Interviewer: What surface does this antibody Fv cover on its target, a primase-like DNA-binding domain-containing protein from Rhodovulum? Here are the sequences.

Target: YREESDPVGAFLTESAIVTGAEADFIYSRELIEAFNFWLEDRGETRWGGRTVSNRLKQKASRWRHPHTGKSFIPAKRDATGYRGLRFTDEFAVRMADRRDHGGAGAPVAEPF

Starting design: VH: QVQLVQSGAEVKKPGASVKVSCKASGYSSTNYFMNWVRQAPGQGLEWMGWIYPWFGFANYAQKVQGRVTMTADTSTSTAYMDLRSLRSDDTAVYYCARDTEEDEDTGHDHMAVWGQGTTVTVSS VL: DIVMTQTPLSLSVTPGQPASISCKSSQSSSSLKFPNNVYWYLQKPGQPPQLLIYEVSNRFSGVPDRFSGSGSGTDFTLKISRVEAEDVGIYYCMQAGKTDYTFGQGTKVEIK

The predicted pose of the binder on its target:
């Protein structure tokens, strides 16, 4: 119910860690693809990148960790992304496994 | 659709400070990066940094770190660049330049919208 | 810091003829998380810069198809297949790095 009405929030709760640390950074492209992987893994239809991006910016502007006060914020490096956020180890492994089994030929450097 | 309008020309003495404004018009959110770029007379472009106005979080180019402060007033859709301890080689046209909101999932629209520029002259 | 070196610094072209501008990075764009982080801008006389090419080879909205970009590694090229009077100005490459964005020195294009 809440998960169905806020899939981006559910995704972040299940798949990411809000650290607030400068060293932790997820590119927007990576975060959007990760969300859509999470949807597909649940048997749901992918969202458009702009829709995901708008919802992520909404979360970043309003969300604070209830116990630590930590947040993630938009930032940019060689591309745009979010600072203070990383994937859980478990989710990162699941994404890497699917990418390797879905790809043809030799692997290339992953986007995250 | 977004237009950036900057403040007027400034003449300053060495050691002074200058504050340039950049107002966004049209549909605007606080969810964009505003860059500052300067161009000395007869010279190329030099990136100075960016600010994300909603959070007030900024990143400064190494060359100007310590002398520049970027701020924003989201209620007026205006970004500011304050450069202190001016030297004659700070004489330049200062541009604000914004990333677009379109296709942000790739990050490939860096500095697609530019202000008209603000001439700052530093002379003794 | 990345250094972007443009050649030539000045170019005089007969209308209707091609032009080619080279940009070399002191650091490979493929060492970055998203390796296609090179952009091309045109500054027409008396105007602010305008974006022409993003991510090496993609034309920005409204840019004529006589402009094309290519490159990889440290070597990038902007080509104008048939130079027109409106193409006069200074062309800059730019590389988005992880901390700083760096412009080349510029190439002035004039009509003979």

Designer: It covers a strand and loop running from target Ile73 to Thr80, including Lys76 and Asp78, along with helical patches around Arg29 and Lys57. Numbering is sequential along each chain. All structures and binding effects here are computed predictions, not laboratory measurements.

Interviewer: What does heavy-chain N35S do?

Designer: Asn35, in CDR-H1, hydrogen-bonds to target Lys76. The mutant is far less likely to bind, by the model. No reliable binding arrangement emerges, so the cause is uncertain, though serine may be too short to fill the site.

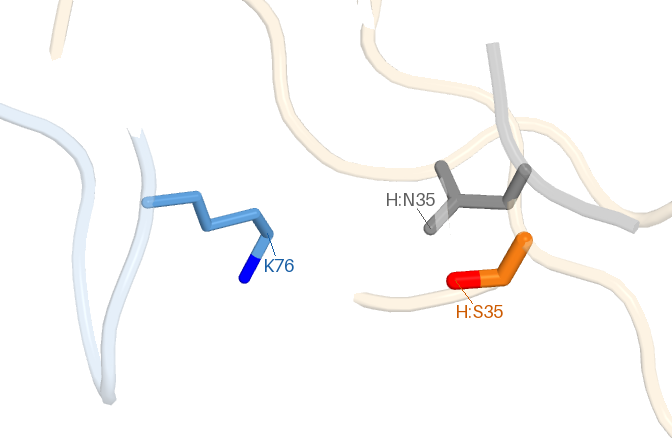
Heavy-chain N35S near target Lys76, with the old side chain gray, the new one orange and target residues blue. The close-ups each come from a single predicted structure, whose polar contacts are dashed; the text follows the consensus of the predictions, so the two can differ.

Interviewer: And light-chain A96P?

Designer: Ala96, in CDR-L3, rests against target Asp78. The modelled interface improves greatly, and this mutant becomes the parent sequence. Proline keeps that contact and may stiffen the loop in a useful shape. Heavy-chain Thr106 and His108 gain contacts with target Arg29 and Ala79. Heavy-chain Asn35 loses its bond to Lys76, so that bond appears dispensable.

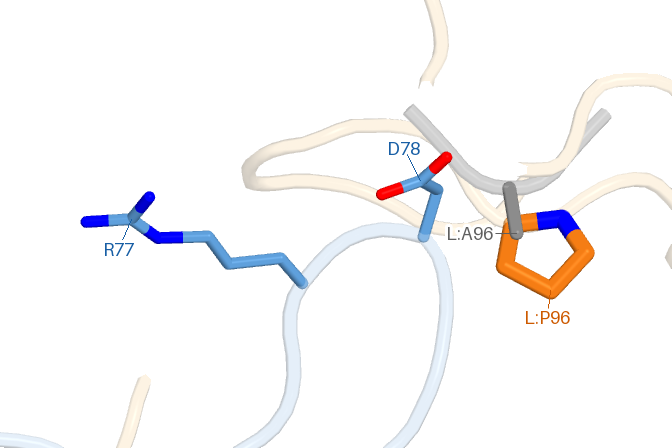
Light-chain A96P beside target Arg77 and Asp78.

Interviewer: How about heavy-chain F33Y?

Designer: Phe33, in CDR-H1, lies across target Pro74, Ala75 and Lys76. The calculation strongly disfavors the substitution. Tyrosine hydrogen-bonds to the Ala75 backbone but leaves Pro74, and the salt bridge from target Lys76 passes from heavy-chain Asp99 to Asp109. Accommodating the hydroxyl probably disturbs a close fit.

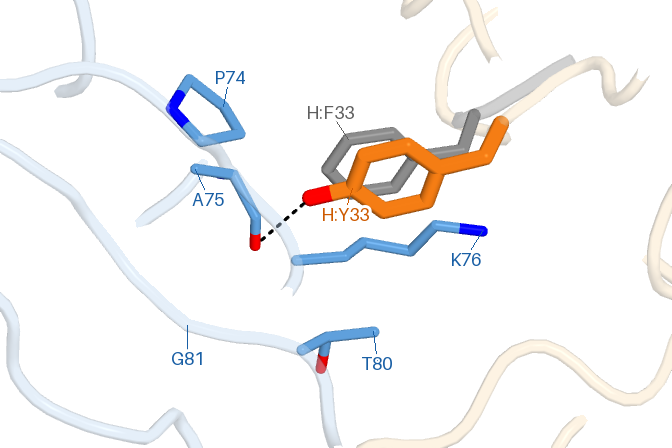
Heavy-chain F33Y with target Pro74, Ala75, Lys76 and Thr80.

Interviewer: What about heavy-chain F55V together with light-chain F34Y?

Designer: Phe55, in CDR-H2, touches target Ala60, Ser61, Ile73 and Pro74. Phe34, in CDR-L1, meets target Tyr27, Arg29, Asp78 and Ala79, and its backbone bonds to Asp78. The pair is predicted to strengthen binding, and both join A96P in the parent sequence. Valine retains Ser61 and Ile73, while tyrosine adds a hydrogen bond to target Glu30. The backbones of heavy-chain Gly107 and Asp109 also gain bonds to target Ser28 and Thr80. The hydroxyl plausibly helps, but neither substitution can be credited alone.

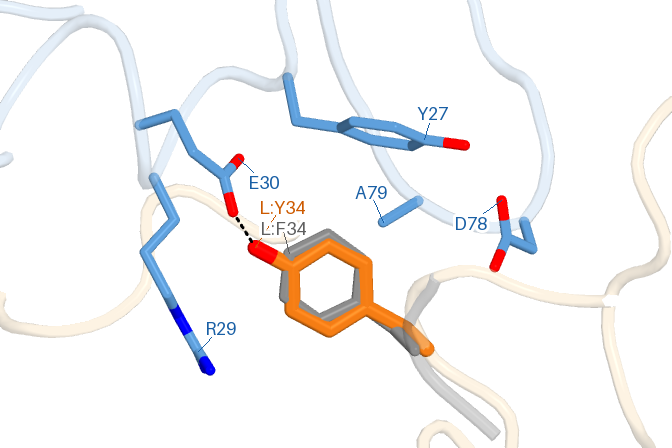
Light-chain F34Y among target Tyr27, Arg29, Glu30, Asp78 and Ala79.

Interviewer: What happens with heavy-chain G107S and light-chain K33L?

Designer: Gly107, in CDR-H3, has that backbone bond to target Ser28. Lys33, in CDR-L1, leans on target Tyr27, forms a salt bridge with Glu30 and bonds through its backbone to Asp78. The modelled interface deteriorates sharply. Leucine cannot form the salt bridge, and serine gives up Ser28, only grazing the target's Lys76 loop. Either loss could matter.

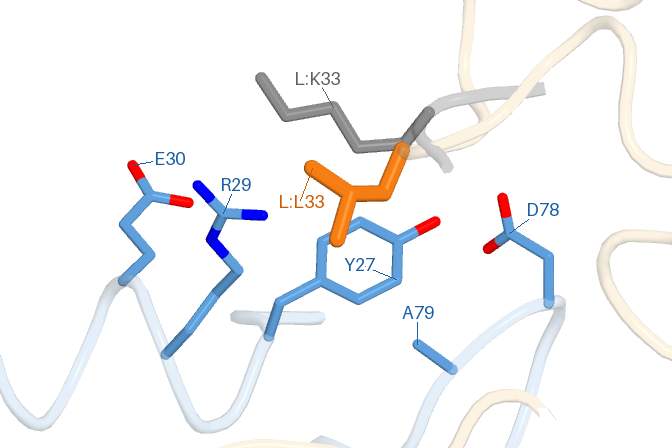
Light-chain K33L near target Tyr27, Glu30 and Asp78.

Interviewer: And heavy-chain Y32L with F33Y?

Designer: Tyr32, in CDR-H1, has no lasting target contact, while Phe33 covers target Pro74 through Lys76. This mutant is much less likely to bind, by the model. Leucine makes no lasting contact either, and tyrosine again bonds to the Ala75 backbone and leaves Pro74. Given its result alone, F33Y is the likelier cause.

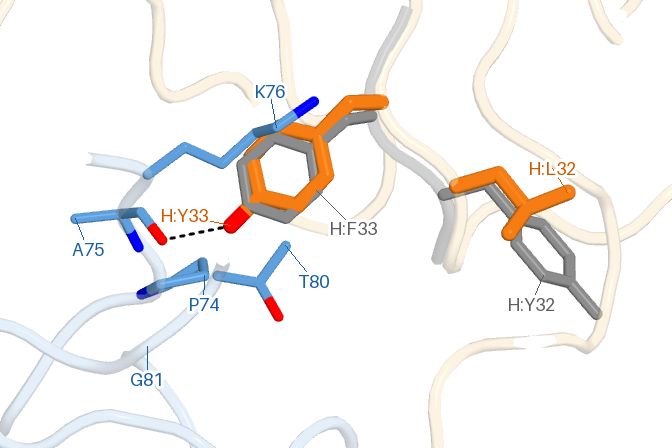
Heavy-chain Y32L and F33Y with target Pro74, Ala75 and Lys76.

Interviewer: What does heavy-chain N31L change?

Designer: In the parent sequence, Asn31 of CDR-H1 only brushes target Lys57. Predicted binding is about the same, so the parent stays. Leucine settles against target Lys57 and Gln58, while heavy-chain Glu101 loses its salt bridge to target Arg50. The gain and loss may cancel.

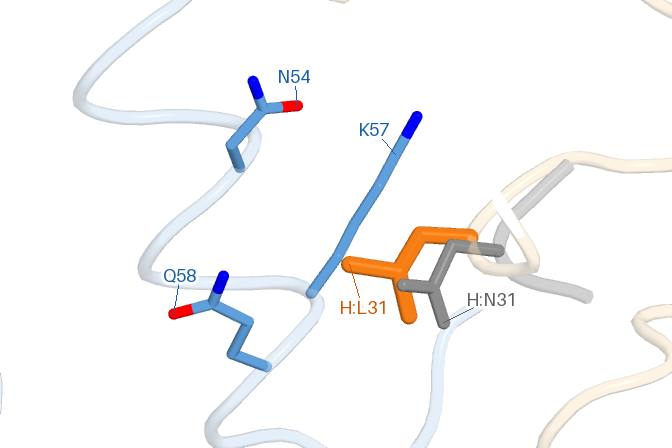
Heavy-chain N31L beside target Asn54, Lys57 and Gln58.

Interviewer: What about light-chain K33L alone?

Designer: Lys33 contacts target Tyr27, Glu30 and Asp78, as before. The substitution is predicted to weaken binding. Leucine touches Tyr27 and Glu30, and its backbone bond moves from Asp78 to target Arg29. Nonpolar contact apparently cannot replace the charge pairing. The decline is smaller than with G107S included, suggesting that serine did harm of its own.

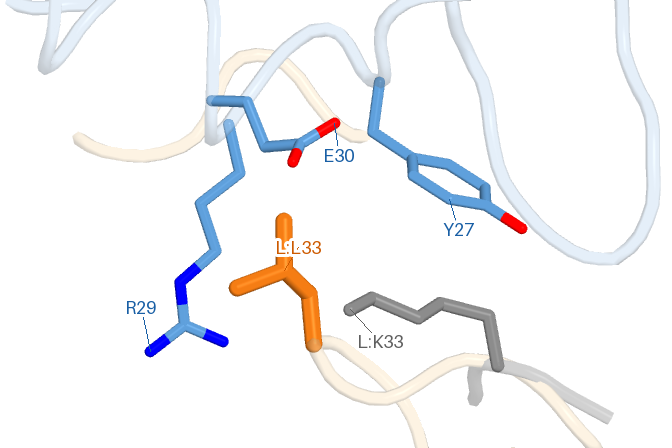
Light-chain K33L near target Tyr27, Arg29 and Glu30, with the old binder overlaid on the new pose.

Interviewer: And K33L paired with heavy-chain Y52F?

Designer: Light-chain Lys33 supplies the bridge to target Glu30, and Tyr52, in CDR-H2, rests on target Pro74. The pair is disfavored by the calculation. Phenylalanine keeps Pro74 and adds target Lys57, but the bridge disappears, along with the contacts of light-chain residues 32 to 34 with target Asp78. K33L could account for the decline, and Y52F offers no evident rescue.

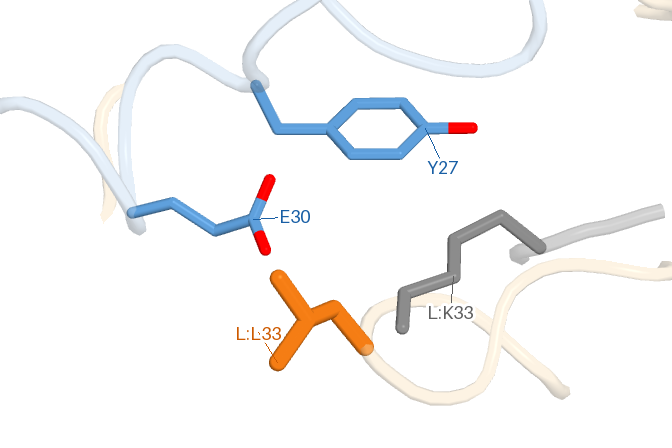
Light-chain K33L beside target Tyr27 and Glu30, with the old binder overlaid on the new pose.

Interviewer: How does heavy-chain W54L fare?

Designer: Trp54, in CDR-H2, lies against target Arg62. The modelled interface is about as good as before, and the parent is kept. Leucine only skims target Ser61 and Arg62, and heavy-chain Val55 loses Ser61. This edge of the interface seems to contribute little.

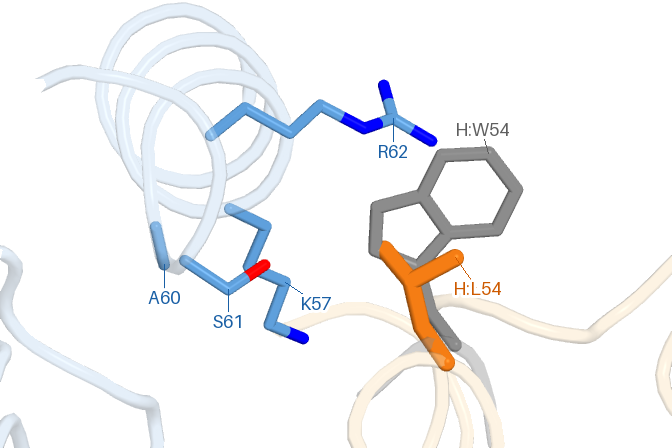
Heavy-chain W54L near target Ser61 and Arg62.

Interviewer: What about light-chain G97L with K98Q?

Designer: In CDR-L3, Gly97 makes a backbone-to-backbone hydrogen bond with target Asp78, while Lys98 lightly touches Lys76 through Asp78. Predicted binding weakens greatly. Leucine touches Asp78 without the bond, glutamine has no stable contact, and the binder shifts on the target. A bulky side chain may obstruct the close backbone approach, though the effects cannot be separated.

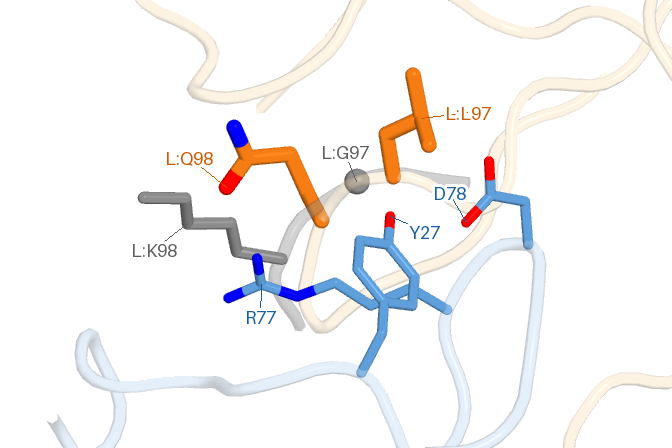
Light-chain G97L and K98Q near target Arg77 and Asp78, with the old binder overlaid on the new pose.

Interviewer: And heavy-chain H108N with light-chain Y101V?

Designer: His108, in CDR-H3, touches target Arg29 and Ala79, and Tyr101, in CDR-L3, flanks target Lys76. The calculation finds little difference, so neither is carried forward. Asparagine hydrogen-bonds to the side chain and backbone of target Thr80, while valine loses hold of the target. The new bonds may offset the lost packing.

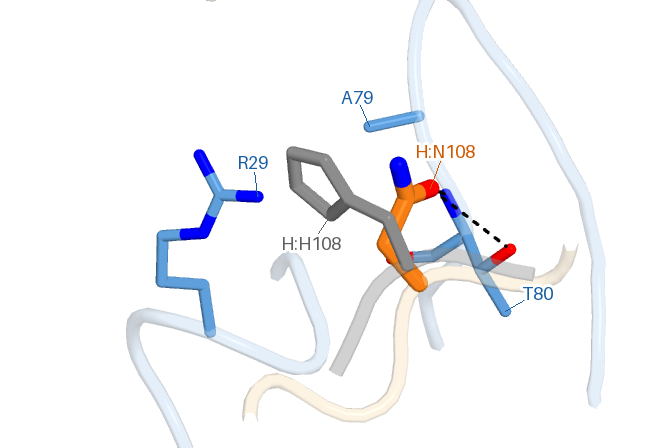
Heavy-chain H108N with target Arg29, Ala79 and Thr80.

Interviewer: What happens with heavy-chain D99N and light-chain Y34R?

Designer: Asp99, in CDR-H3, forms a salt bridge with target Lys76. Tyr34 fits against target Tyr27, Arg29 and Ala79 and bonds to Glu30 and Asp78. By the model, binding becomes far less likely. Neutral asparagine scarcely reaches Lys76. The new arginine puts a positive charge near target Arg29, which loses its bridge to light-chain Glu55. Both substitutions plausibly spoil the charge matching.

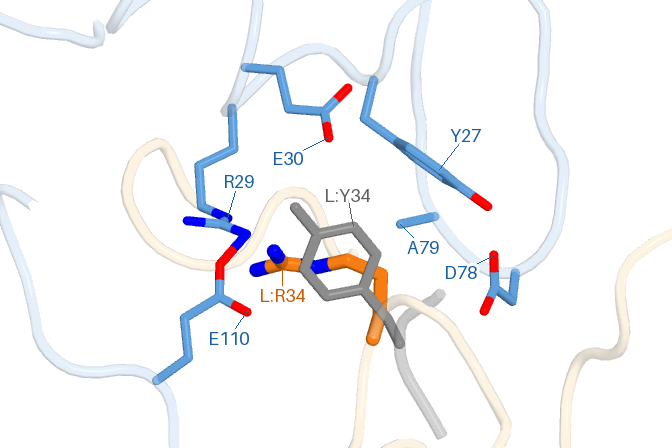
Light-chain Y34R among target Tyr27, Arg29, Glu30, Asp78 and Ala79.

Interviewer: How about heavy-chain G107Q with light-chain L32K?

Designer: Gly107 bonds to target Ser28, and Leu32, in CDR-L1, rests against target Asp78. The calculation heavily disfavors this mutant. Neither new residue keeps a steady contact, so lysine finds no salt bridge despite the nearby aspartate. Heavy-chain Asp109 also loses target Thr80, hinting that CDR-H3 rearranges, although either substitution may contribute.

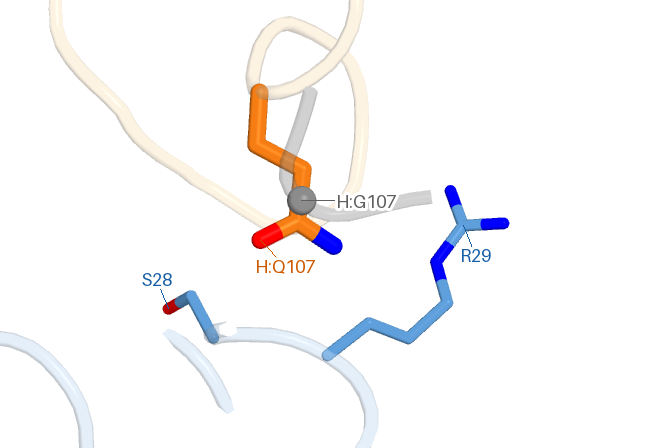
Heavy-chain G107Q near target Ser28 and Arg29, with the old binder overlaid on the new pose.

Interviewer: And heavy-chain W50Q with G107N?

Designer: Trp50, in CDR-H2, lies against target Ala75 and Lys76, and Gly107 holds target Ser28. There is a large deterioration in the modelled interface. Glutamine bonds to the Lys76 backbone, asparagine makes only glancing contacts, and the binder changes position. Losing the broad aromatic surface, the glycine's flexibility, or both could explain it.

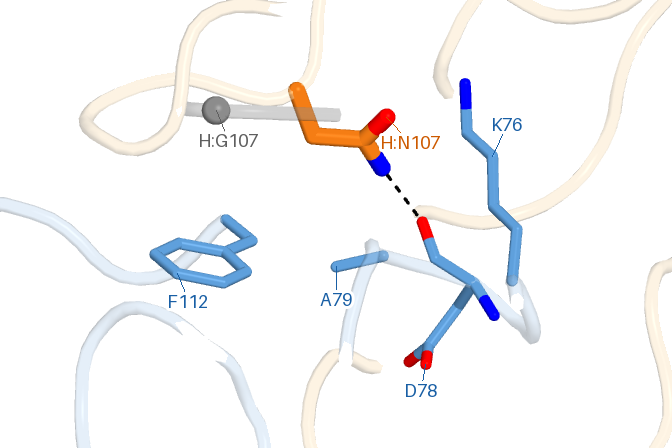
Heavy-chain G107N near target Lys76, Asp78 and Ala79, with the old binder overlaid on the new pose.

Interviewer: What does heavy-chain F33Q do?

Designer: Phe33 spans target Pro74, Ala75 and Lys76. The substitution is predicted to weaken binding severely. Glutamine merely brushes target Thr80, and the bridge between heavy-chain Asp99 and target Lys76 breaks. Taken with F33Y, this suggests the site prefers a wholly nonpolar ring.

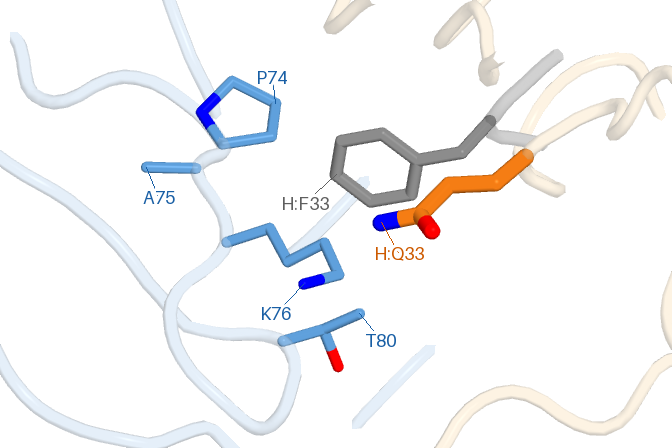
Heavy-chain F33Q with target Pro74, Ala75, Lys76 and Thr80.

Interviewer: And heavy-chain G107W with light-chain Y34R?

Designer: Gly107 bonds to target Ser28, while Tyr34 occupies the patch around target Tyr27, Arg29 and Ala79. This mutant is strongly disfavored by the calculation. Tryptophan now contacts those same residues, and arginine retains only Ala79, losing the bonds to target Glu30 and Asp78. The new side chains may compete for space.

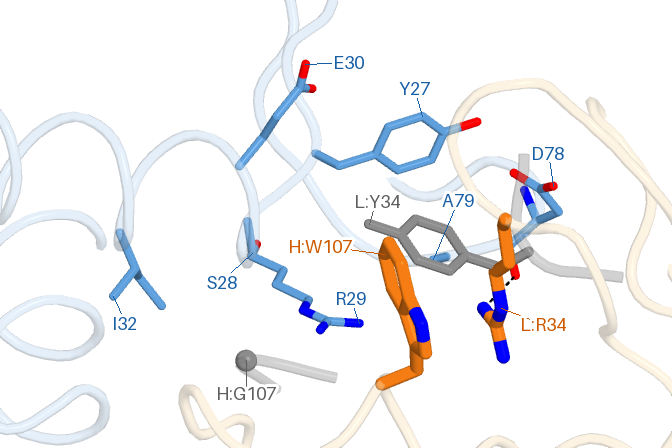
Heavy-chain G107W and light-chain Y34R near target Tyr27, Ser28, Arg29 and Ala79.

Interviewer: Which design comes out best overall?

Designer: The one carrying heavy-chain F55V and light-chain F34Y and A96P. By the model, it is far more likely to bind than the starting design, and its interface is predicted with confidence.

Final design: VH: QVQLVQSGAEVKKPGASVKVSCKASGYSSTNYFMNWVRQAPGQGLEWMGWIYPWVGFANYAQKVQGRVTMTADTSTSTAYMDLRSLRSDDTAVYYCARDTEEDEDTGHDHMAVWGQGTTVTVSS VL: DIVMTQTPLSLSVTPGQPASISCKSSQSSSSLKYPNNVYWYLQKPGQPPQLLIYEVSNRFSGVPDRFSGSGSGTDFTLKISRVEAEDVGIYYCMQPGKTDYTFGQGTKVEIK

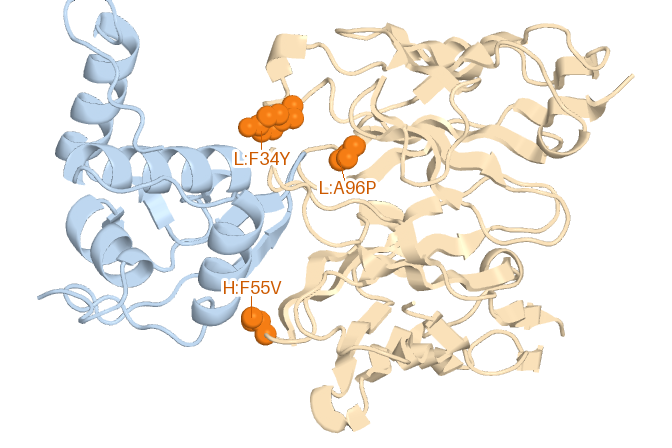
The final complex, with the target pale blue, the binder pale orange and side chains that differ from the start as orange spheres.

Interviewer: So what does this target want from a binder?

Designer: The predictions favor aromatic cover over target Pro74 through Lys76, from heavy-chain Phe33, Trp50 and Tyr52, with Asp99 answering the lysine's charge. Around target Asp78, they favor light-chain Pro96 and backbone hydrogen bonds from Gly97, Lys33 and Tyr34. Lys33 and Tyr34 also supply a positive charge and a hydroxyl for target Glu30. Acidic side chains meet the basic patches: light-chain Glu55 pairs with target Arg29, and heavy-chain Glu101, Glu102, Glu104 and Asp109 serve target Arg50 and Lys57.

The predictions argue against tyrosine or glutamine at heavy-chain 33, serine at heavy-chain 35 and leucine at light-chain 33. Replacing heavy-chain Gly107 or light-chain Gly97, or putting arginine at light-chain 34, also looks risky, though that evidence comes only from paired substitutions. Heavy-chain 31 and 54 tolerate leucine, without predicted gain.